The target was a DUF721 domain-containing protein from a Saprospirales bacterium. Its site was a mostly helical patch of hydrophobic and charged side chains, addressed here by a nanobody.

Target sequence: MFHKKYNDRKISEVLDEFIQKNKRIQIHHELKLIQDAWKSEMGDMINGYTSKFFIKHGKLEITLTSAPLRAELSMSKPKVIKLLNEKIGYHIIKEIVLR

Starting nanobody: QVQLVESGGGLVQAGGSLRLSCAASGRTFSLRIMGWFRQAPGKEREIVGAIFLKIDLLYYADSVRGRVTISRDYAQNTVYLQMNSLKPEDTAVYYCAAKRSAYGFDALRPDSMDYWGQGTQVTVSS

The two are predicted to dock like this:
């Protein structure tokens, strides 16, 4: 009976694909939680200056359309991290980068 | 119920400095924003600057940016407005204001504020 090594390699490929799909789903879920918390806690004015969110490995990148807001917010990063994580209920955000 | 009391206004020469104080009392834990507004004779009340209290995020109107600084004393529930390089155009009644919510795109408009102080006069002479 011949058994090809294809099953071992294909099982590894399926596991890798499953892991990558779950990572994408998790990132999408985290971004929604962050966006909702941001609007709720920062308010509509600040949210209106916010164009994009991106997160990878707990590093949250926030794109702002106001340079004065970006400058002021950079001085409040630890407080923003605490505020958002507490609102979300999970420790998702480890650091913030403002763009 | 929140009460706001301003102090520190007065007469100053152009180029001079003043520090305004706004003492808050009552249910101050409910406040989300505190700010400074001013109204010159014959003009609309306008924002000078504000602080978003949960994260100490500062906002300044373009007309005063670089010349004013907002700070707070957490123990005394007091917000300060340090004004430097004062110009005659800065002559106005300065008001402290506070807001319980950060909702609304126009969160820093005068008509969105929940509490107002009585105002303090600042006069900058030539």
């Amino acid at each position: 009976m011949f058994h090809k090594k294809y099953n071992d390699r294909k099982i590894s490929e399926v596991l890798d694909e499953f892991i990558q799909k779950n990572k994408r789903i998790q990132i999408h879920h985290e971004l929604k939680l962050i966006q909702d918390a941001w609007k709720s806690e920062m308010g509509d004015m600040i949210n209106g200056y916010t164009s994009k969110f991106f997160i990878k490995h707990g590093k949250l990148e926030i794109t702002l359309t106001s340079a004065p807001l970006r400058a002021e917010l950079s001085m409040s990063k630890p407080k923003v991290i605490k505020l958002l994580n507490e609102k979300i209920g999970y420790h998702i955000i480890k650091e913030i980068v403002l763009r | 119920q929140v009460q706001l009391v301003e102090s520190g206004g007065g007469l100053v020469q152009a180029g001079g400095s003043l520090r305004l104080s706004c003492a808050a009392s009552g249910r101050t834990f409910s406040l989300r924003i505190m700010g400074w507004f001013r109204q010159a004779p014959g003009k609309e009340r306008e924002i000078v600057g504000a602080i978003f209290l949960k994260i100490d995020l500062l906002y300044y109107a373009d007309s005063v940016r670089g010349r004013v600084t907002i700070s707070r004393d957490y123990a005394q529930n007091t917000v300060y407005l340090q004004m430097n390089s004062l110009k005659p155009e800065d002559t106005a009644v300065y008001y402290c204001a506070a807001k319980r919510s950060a909702y609304g795109f126009d969160a820093l408009r005068p008509d969105s504020m929940d509490y107002w102080g009585q105002g303090t006069q600042v006069t900058v002479s030539s």

All structures and outcomes were computed predictions, not laboratory measurements. Numbering ran sequentially along each chain, following no antibody scheme.

Initially, the binder's CDR2 loop set Ile55 against target Met42, Lys79, Val80 and Leu83, while CDR3 hydrogen-bonded through its backbone to target Asp44. Each candidate carried binder mutations made on the template, the best design so far.

Modeling suggested that, upon Leu58Thr/Tyr103Gly, the binder lost affinity. In CDR2, Thr58 traded packing against target Glu72 for a hydrogen bond. In CDR3, Tyr103 had only grazed the target, but neighbouring Gly104 lost its bond to target Asp44, a possible cause.

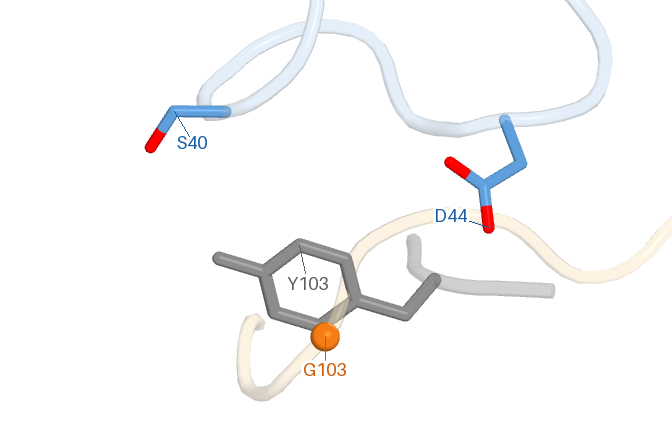
Tyr103Gly, with the old side chain gray, the new residue orange, and target Ser40 and Asp44 blue. Each close-up shows one of several predicted models, with close polar atoms joined by dashes; only those that persist from model to model count as bonds in the text.

Under Ala102Arg/Gly104Leu, the interface was predicted to become far weaker. Both small CDR3 residues had made backbone hydrogen bonds to target Asp44, and no reliable pose remained. Larger side chains may have crowded this loop arrangement.

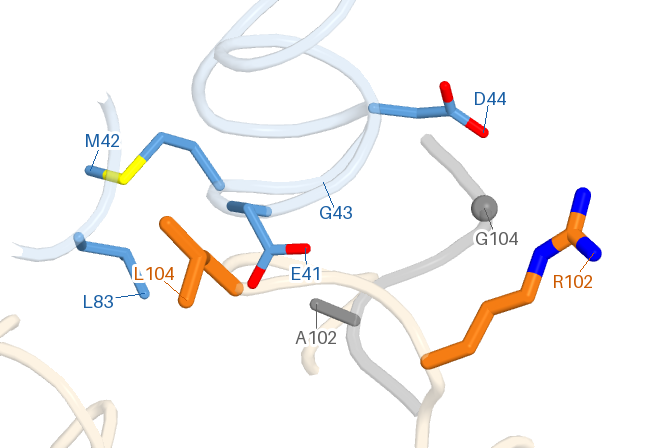
Ala102Arg/Gly104Leu laid onto the template's pose, near target Met42, Gly43 and Asp44.

Relative to the template, Leu58Thr/Ala102Arg sharply lowered predicted affinity. Leu58 had touched target Glu72 and Ala102 had bonded to target Asp44; the variant could not be placed with confidence, leaving the blame unassigned.

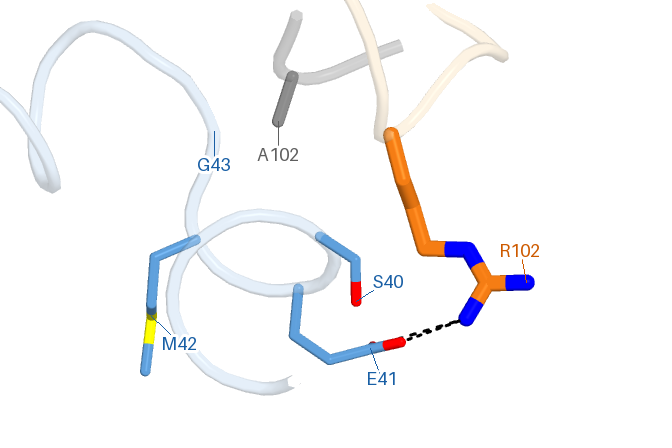
Ala102Arg beside target Ser40 through Gly43.

The binder with Ala102Leu/Gly104Phe was a much weaker predicted hit than the template. With bulky hydrophobic residues at the two positions bonded to target Asp44, the pose became uncertain, suggesting that size mattered here even without added charge.

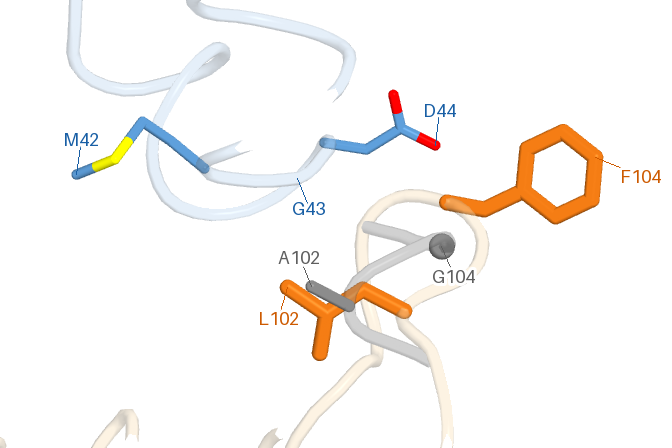
Ala102Leu/Gly104Phe overlaid on the template's pose, near target Met42, Gly43 and Asp44.

With Arg32Tyr/Phe52Val, the modelled binder appeared to bind far less tightly. Arg32 in CDR1 had hydrogen-bonded to the backbone of target Glu41, and Phe52 in CDR2 had rested on target Ile46. No dependable pose emerged, perhaps because neither replacement could reproduce those contacts.

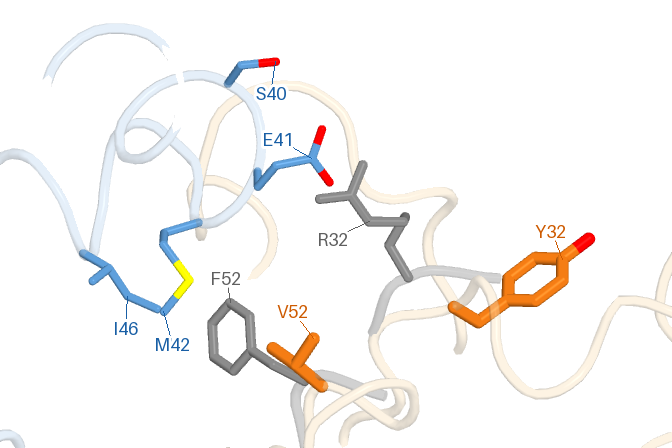
Arg32Tyr/Phe52Val laid onto the template's pose, near target Glu41 and Ile46.

The Phe52Tyr/Leu58Thr/Tyr103Gly variant, modelled with the target, was seemingly a weaker binder. Tyr52 reached target Met45 as well as Ile46, Thr58 bonded to target Glu72, and binder Arg32 gained a salt bridge to target Glu41, while position 103 stayed peripheral. These gains did not explain the decline.

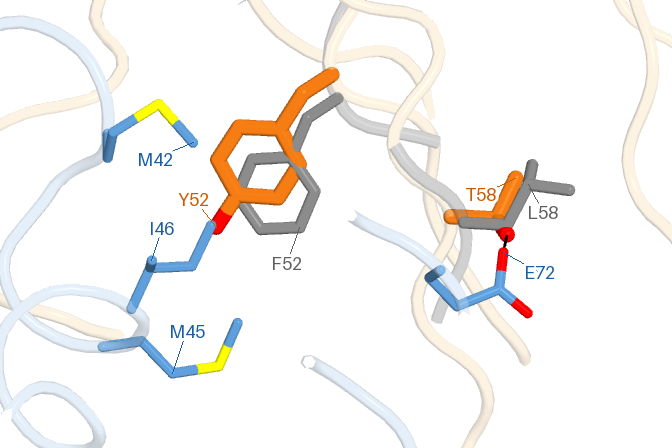
Phe52Tyr/Leu58Thr with target Met45, Ile46 and Glu72.

Modeling suggested that Leu58Ile/Gly104Val cost the binder much of its affinity. The original residues had contacted target Glu72 and Asp44, respectively, and the variant found no clear placement. Both replacements were beta-branched, which may have restricted the backbone.

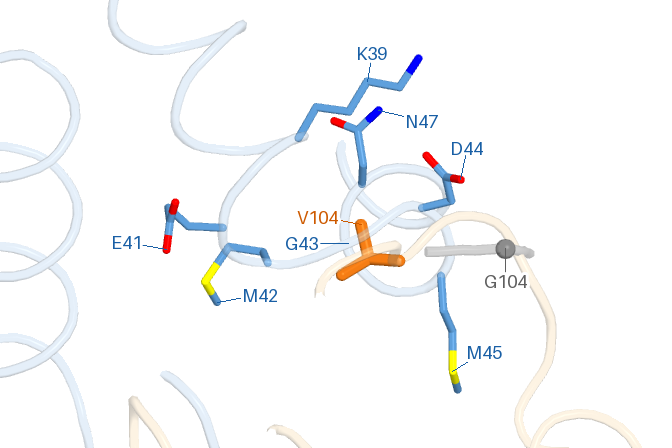
Gly104Val overlaid on the template's pose, near target Gly43, Asp44 and Met45.

Under Ile55Thr/Tyr59Trp, the computed interface became far weaker, with no trustworthy pose. Threonine probably suited the hydrophobic cluster of target Met42, Val80 and Leu83 poorly, although enlarging Tyr59, which had lain against target Met45, could also have hurt.

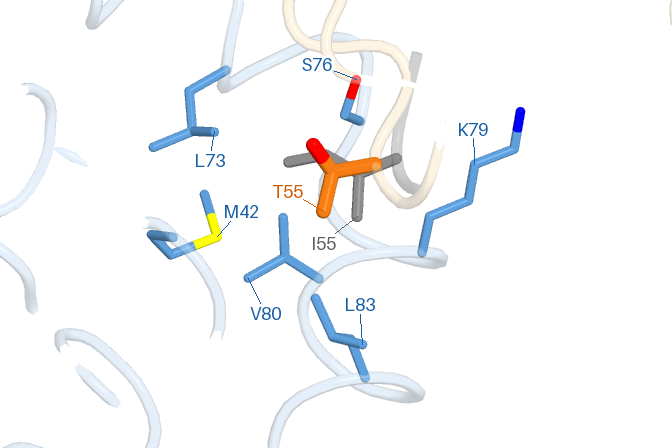
Ile55Thr laid onto the template's pose, among target Met42, Lys79, Val80 and Leu83.

Relative to the template, Leu58Thr/Tyr103Gly/Leu108Ser raised predicted affinity, and this candidate became the template. Thr58 bonded to target Glu72, Gly103 remained peripheral, and Ser108 in CDR3 gave up leucine's packing against target Met45. Binder Phe52 and Phe105 now met that methionine, and the salt bridge to target Glu41 passed from binder Lys54 to Arg32. Because Leu58Thr/Tyr103Gly alone had lost ground, Leu108Ser made the difference in this background, possibly by letting the loops resettle.

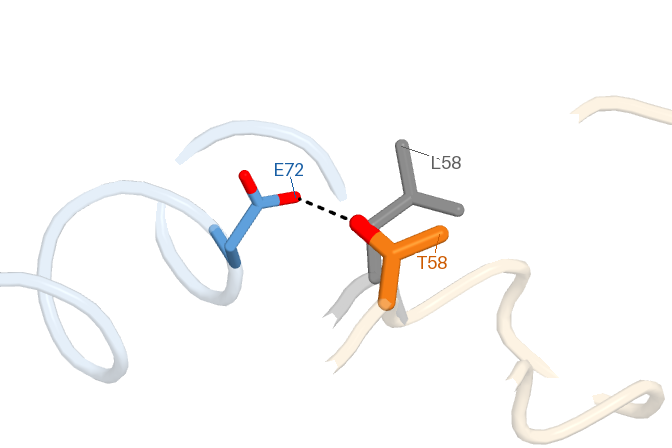
Leu58Thr beside target Glu72.

The binder with Ala102Arg/Gly104Leu was a stronger predicted hit and replaced the template. Ala102 had been touching target Met42 and Gly104 brushing target Asp44; neither replacement held a steady contact. Instead, binder Arg32 moved its hydrogen bond from the backbone of target Glu41 to that of Ser40, Phe52 shifted from target Met45 to Met42, Phe105 reached target Glu41, and Leu57 left target Ile46. This pair had failed earlier, and was perhaps tolerated now because neither position still anchored the loop to target Asp44.

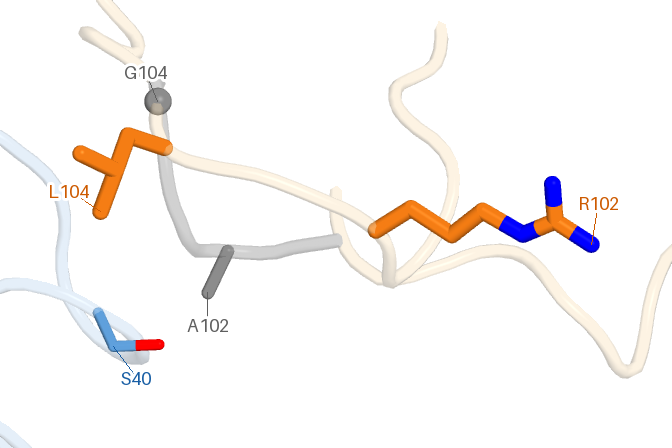
Ala102Arg/Gly104Leu near target Ser40, with the old binder laid onto the new pose.

With Phe52Tyr/Ser112Gly, the modelled binder appeared to bind much less tightly. Phe52 had contacted target Met42 and Ile46, whereas Ser112 in CDR3 had no lasting contact. The pose was unresolved, possibly because glycine loosened the loop.

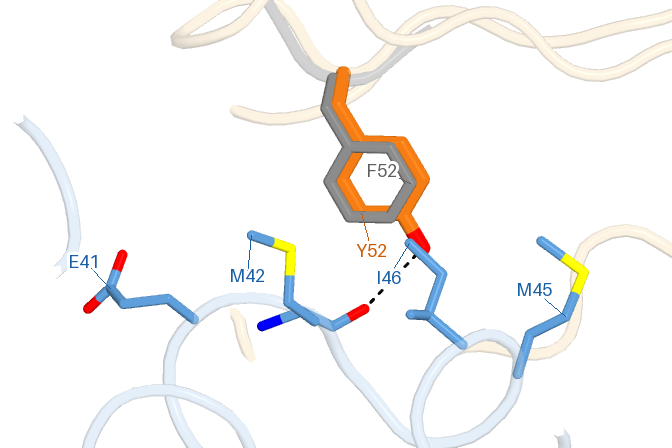
Phe52Tyr with target Met42, Met45 and Ile46.

The Phe105Leu/Ser108Pro variant was seemingly a far weaker binder when modelled. Phe105 had covered target Glu41 through Gly43 and shared a backbone hydrogen bond with target Asp44, while Ser108 had come to touch target Met45. Losing the ring or constraining the backbone could have explained the lack of a credible pose.

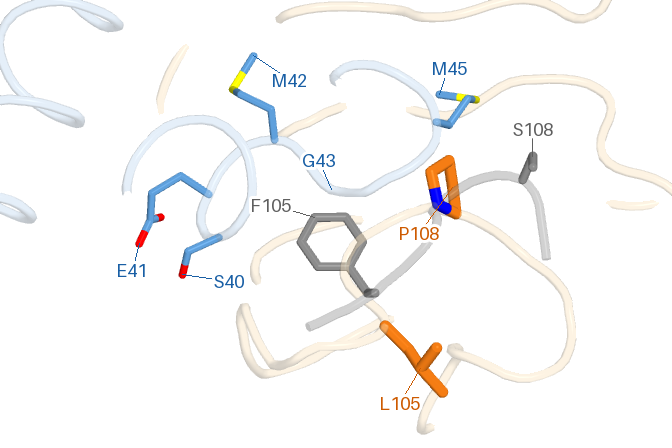
Phe105Leu/Ser108Pro overlaid on the template's pose, near target Glu41, Met42 and Met45.

Modeling suggested that, upon Phe52Tyr/Asp111Ser/Met113Ile, affinity fell steeply, and no convincing pose remained. Only Phe52 had steadily touched the target, at Met42 and Ile46, so any harm from the two CDR3 mutations was presumably indirect.

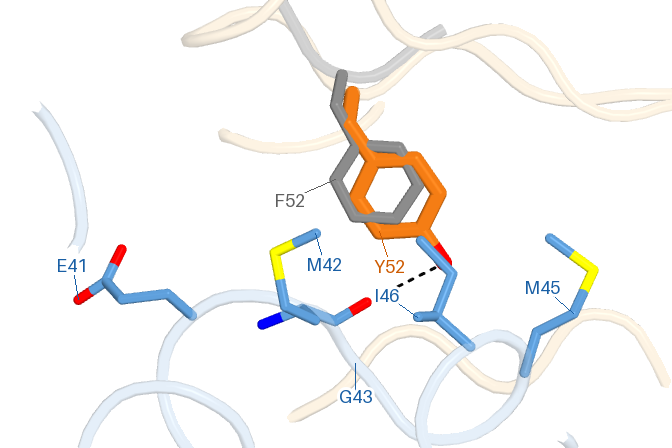
Phe52Tyr near target Met42, Gly43 and Ile46.

Under Phe52Pro/Asp106Gly, the interface was predicted to weaken greatly. The mutations removed the ring lying on target Met42 and Ile46 and a CDR3 side chain lying against target Asp44 and Met45. Placement became unreliable, perhaps also through altered loop shapes.

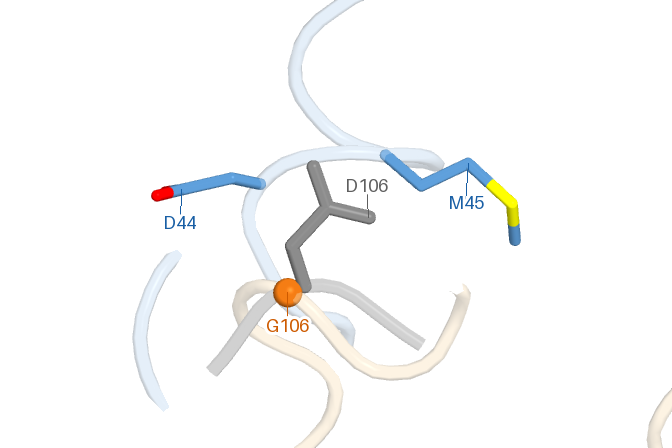
Asp106Gly laid onto the template's pose, beside target Asp44 and Met45.

Against the template, Thr58Leu/Asp106Gly greatly lowered expected affinity and left the pose in doubt. Leucine could not supply threonine's side-chain hydrogen bond to target Glu72, and glycine offered little to pack against target Asp44 and Met45. Either loss might have mattered.

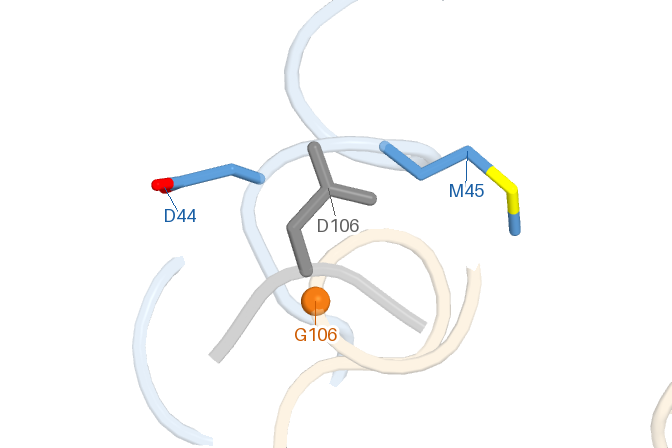
Asp106Gly and target Asp44 and Met45, with the variant superposed on the template's pose.

The binder with Tyr59Lys/Asp106Ser was a far weaker predicted hit. Both original residues had leaned on target Met45, and the variant had no well-defined pose. A flexible, charged lysine and a short serine probably covered the methionine less well.

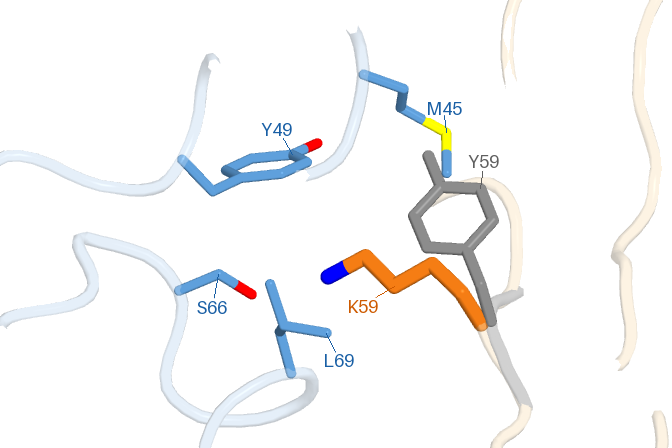
Tyr59Lys overlaid on the template's pose, near target Met45, Tyr49 and Leu69.

With Phe52Tyr/Asp111Ser, the modelled binder appeared to bind more tightly, and it became the template. Tyr52 kept the packing against target Met42 and Ile46 and added a hydrogen bond to the Met42 backbone; position 111 still made no steady contact. That bond plausibly helped, though Tyr52 had also appeared in losing candidates and was never tested alone. The earlier failure of this pair with Met113Ile added implicated that third mutation.

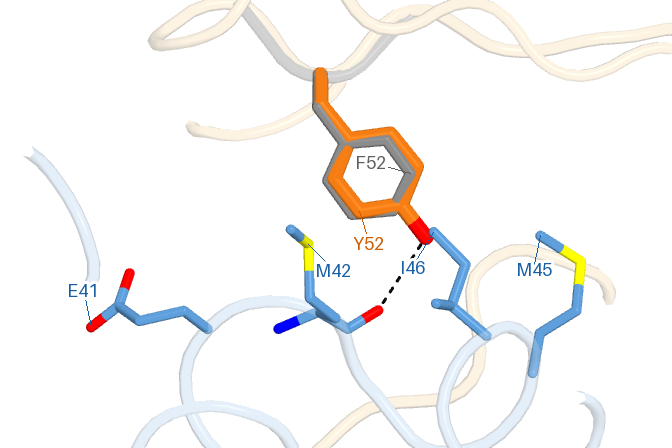
Phe52Tyr among target Glu41, Met42, Met45 and Ile46.

The Leu57Glu/Asp106Asn variant, modelled with the target, was seemingly a much weaker binder. Leu57 in CDR2 had nestled against target Glu72 and Leu73, and Asp106 against target Asp44 and Met45. No secure pose was found; repulsion from target Glu72 was a plausible cause, but was not isolated.

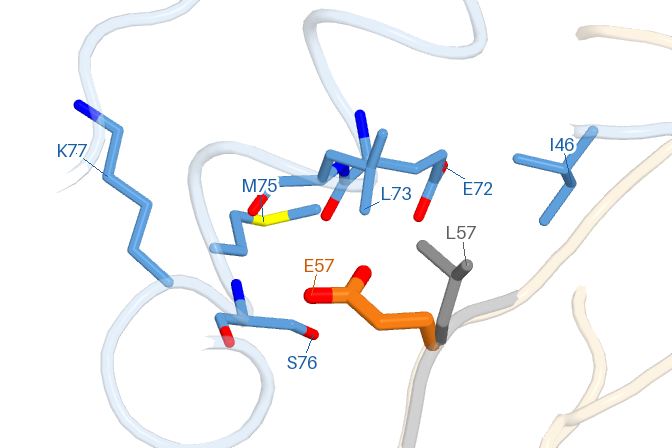
Leu57Glu laid onto the template's pose, near target Glu72 and Leu73.

The best design overall carried Phe52Tyr/Leu58Thr/Ala102Arg/Tyr103Gly/Gly104Leu/Leu108Ser/Asp111Ser. It was predicted to bind far better than the starting nanobody, with a confidently modelled interface.

Final sequence: QVQLVESGGGLVQAGGSLRLSCAASGRTFSLRIMGWFRQAPGKEREIVGAIYLKIDLTYYADSVRGRVTISRDYAQNTVYLQMNSLKPEDTAVYYCAAKRSRGLFDASRPSSMDYWGQGTQVTVSS

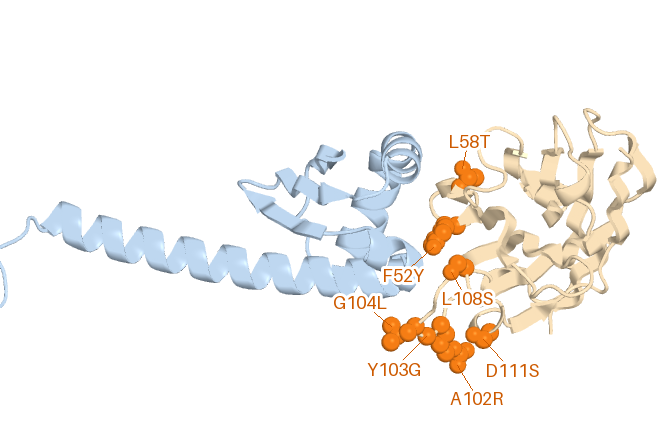
The final complex, with the target pale blue, the binder pale orange and side chains differing from the start as orange spheres.

The predictions favored hydrophobic cover from CDR2: Ile55 on target Met42, Val80 and Leu83, Leu57 on target Leu73, Tyr59 on target Met45, and an aromatic ring at 52 on target Met42 and Ile46. Polar partners surrounded this core, with binder Arg32, Asp56 and Thr58 meeting target Glu41, Lys79 and Glu72, respectively. In CDR3, the favored arrangement laid aromatic Phe105 and the small, polar Asp106 and Ser108 along target Glu41 through Met45.

They disfavored combinations that put polar residues at binder positions 55 or 57, removed the rings at 52, 59 or 105, or replaced Asp106, and they disfavored Met113Ile despite that position's lack of steady contact. Bulk at 102 and 104 was favored only after those positions had stopped hydrogen-bonding to target Asp44, so a mutation rejected on one template could merit retesting on another.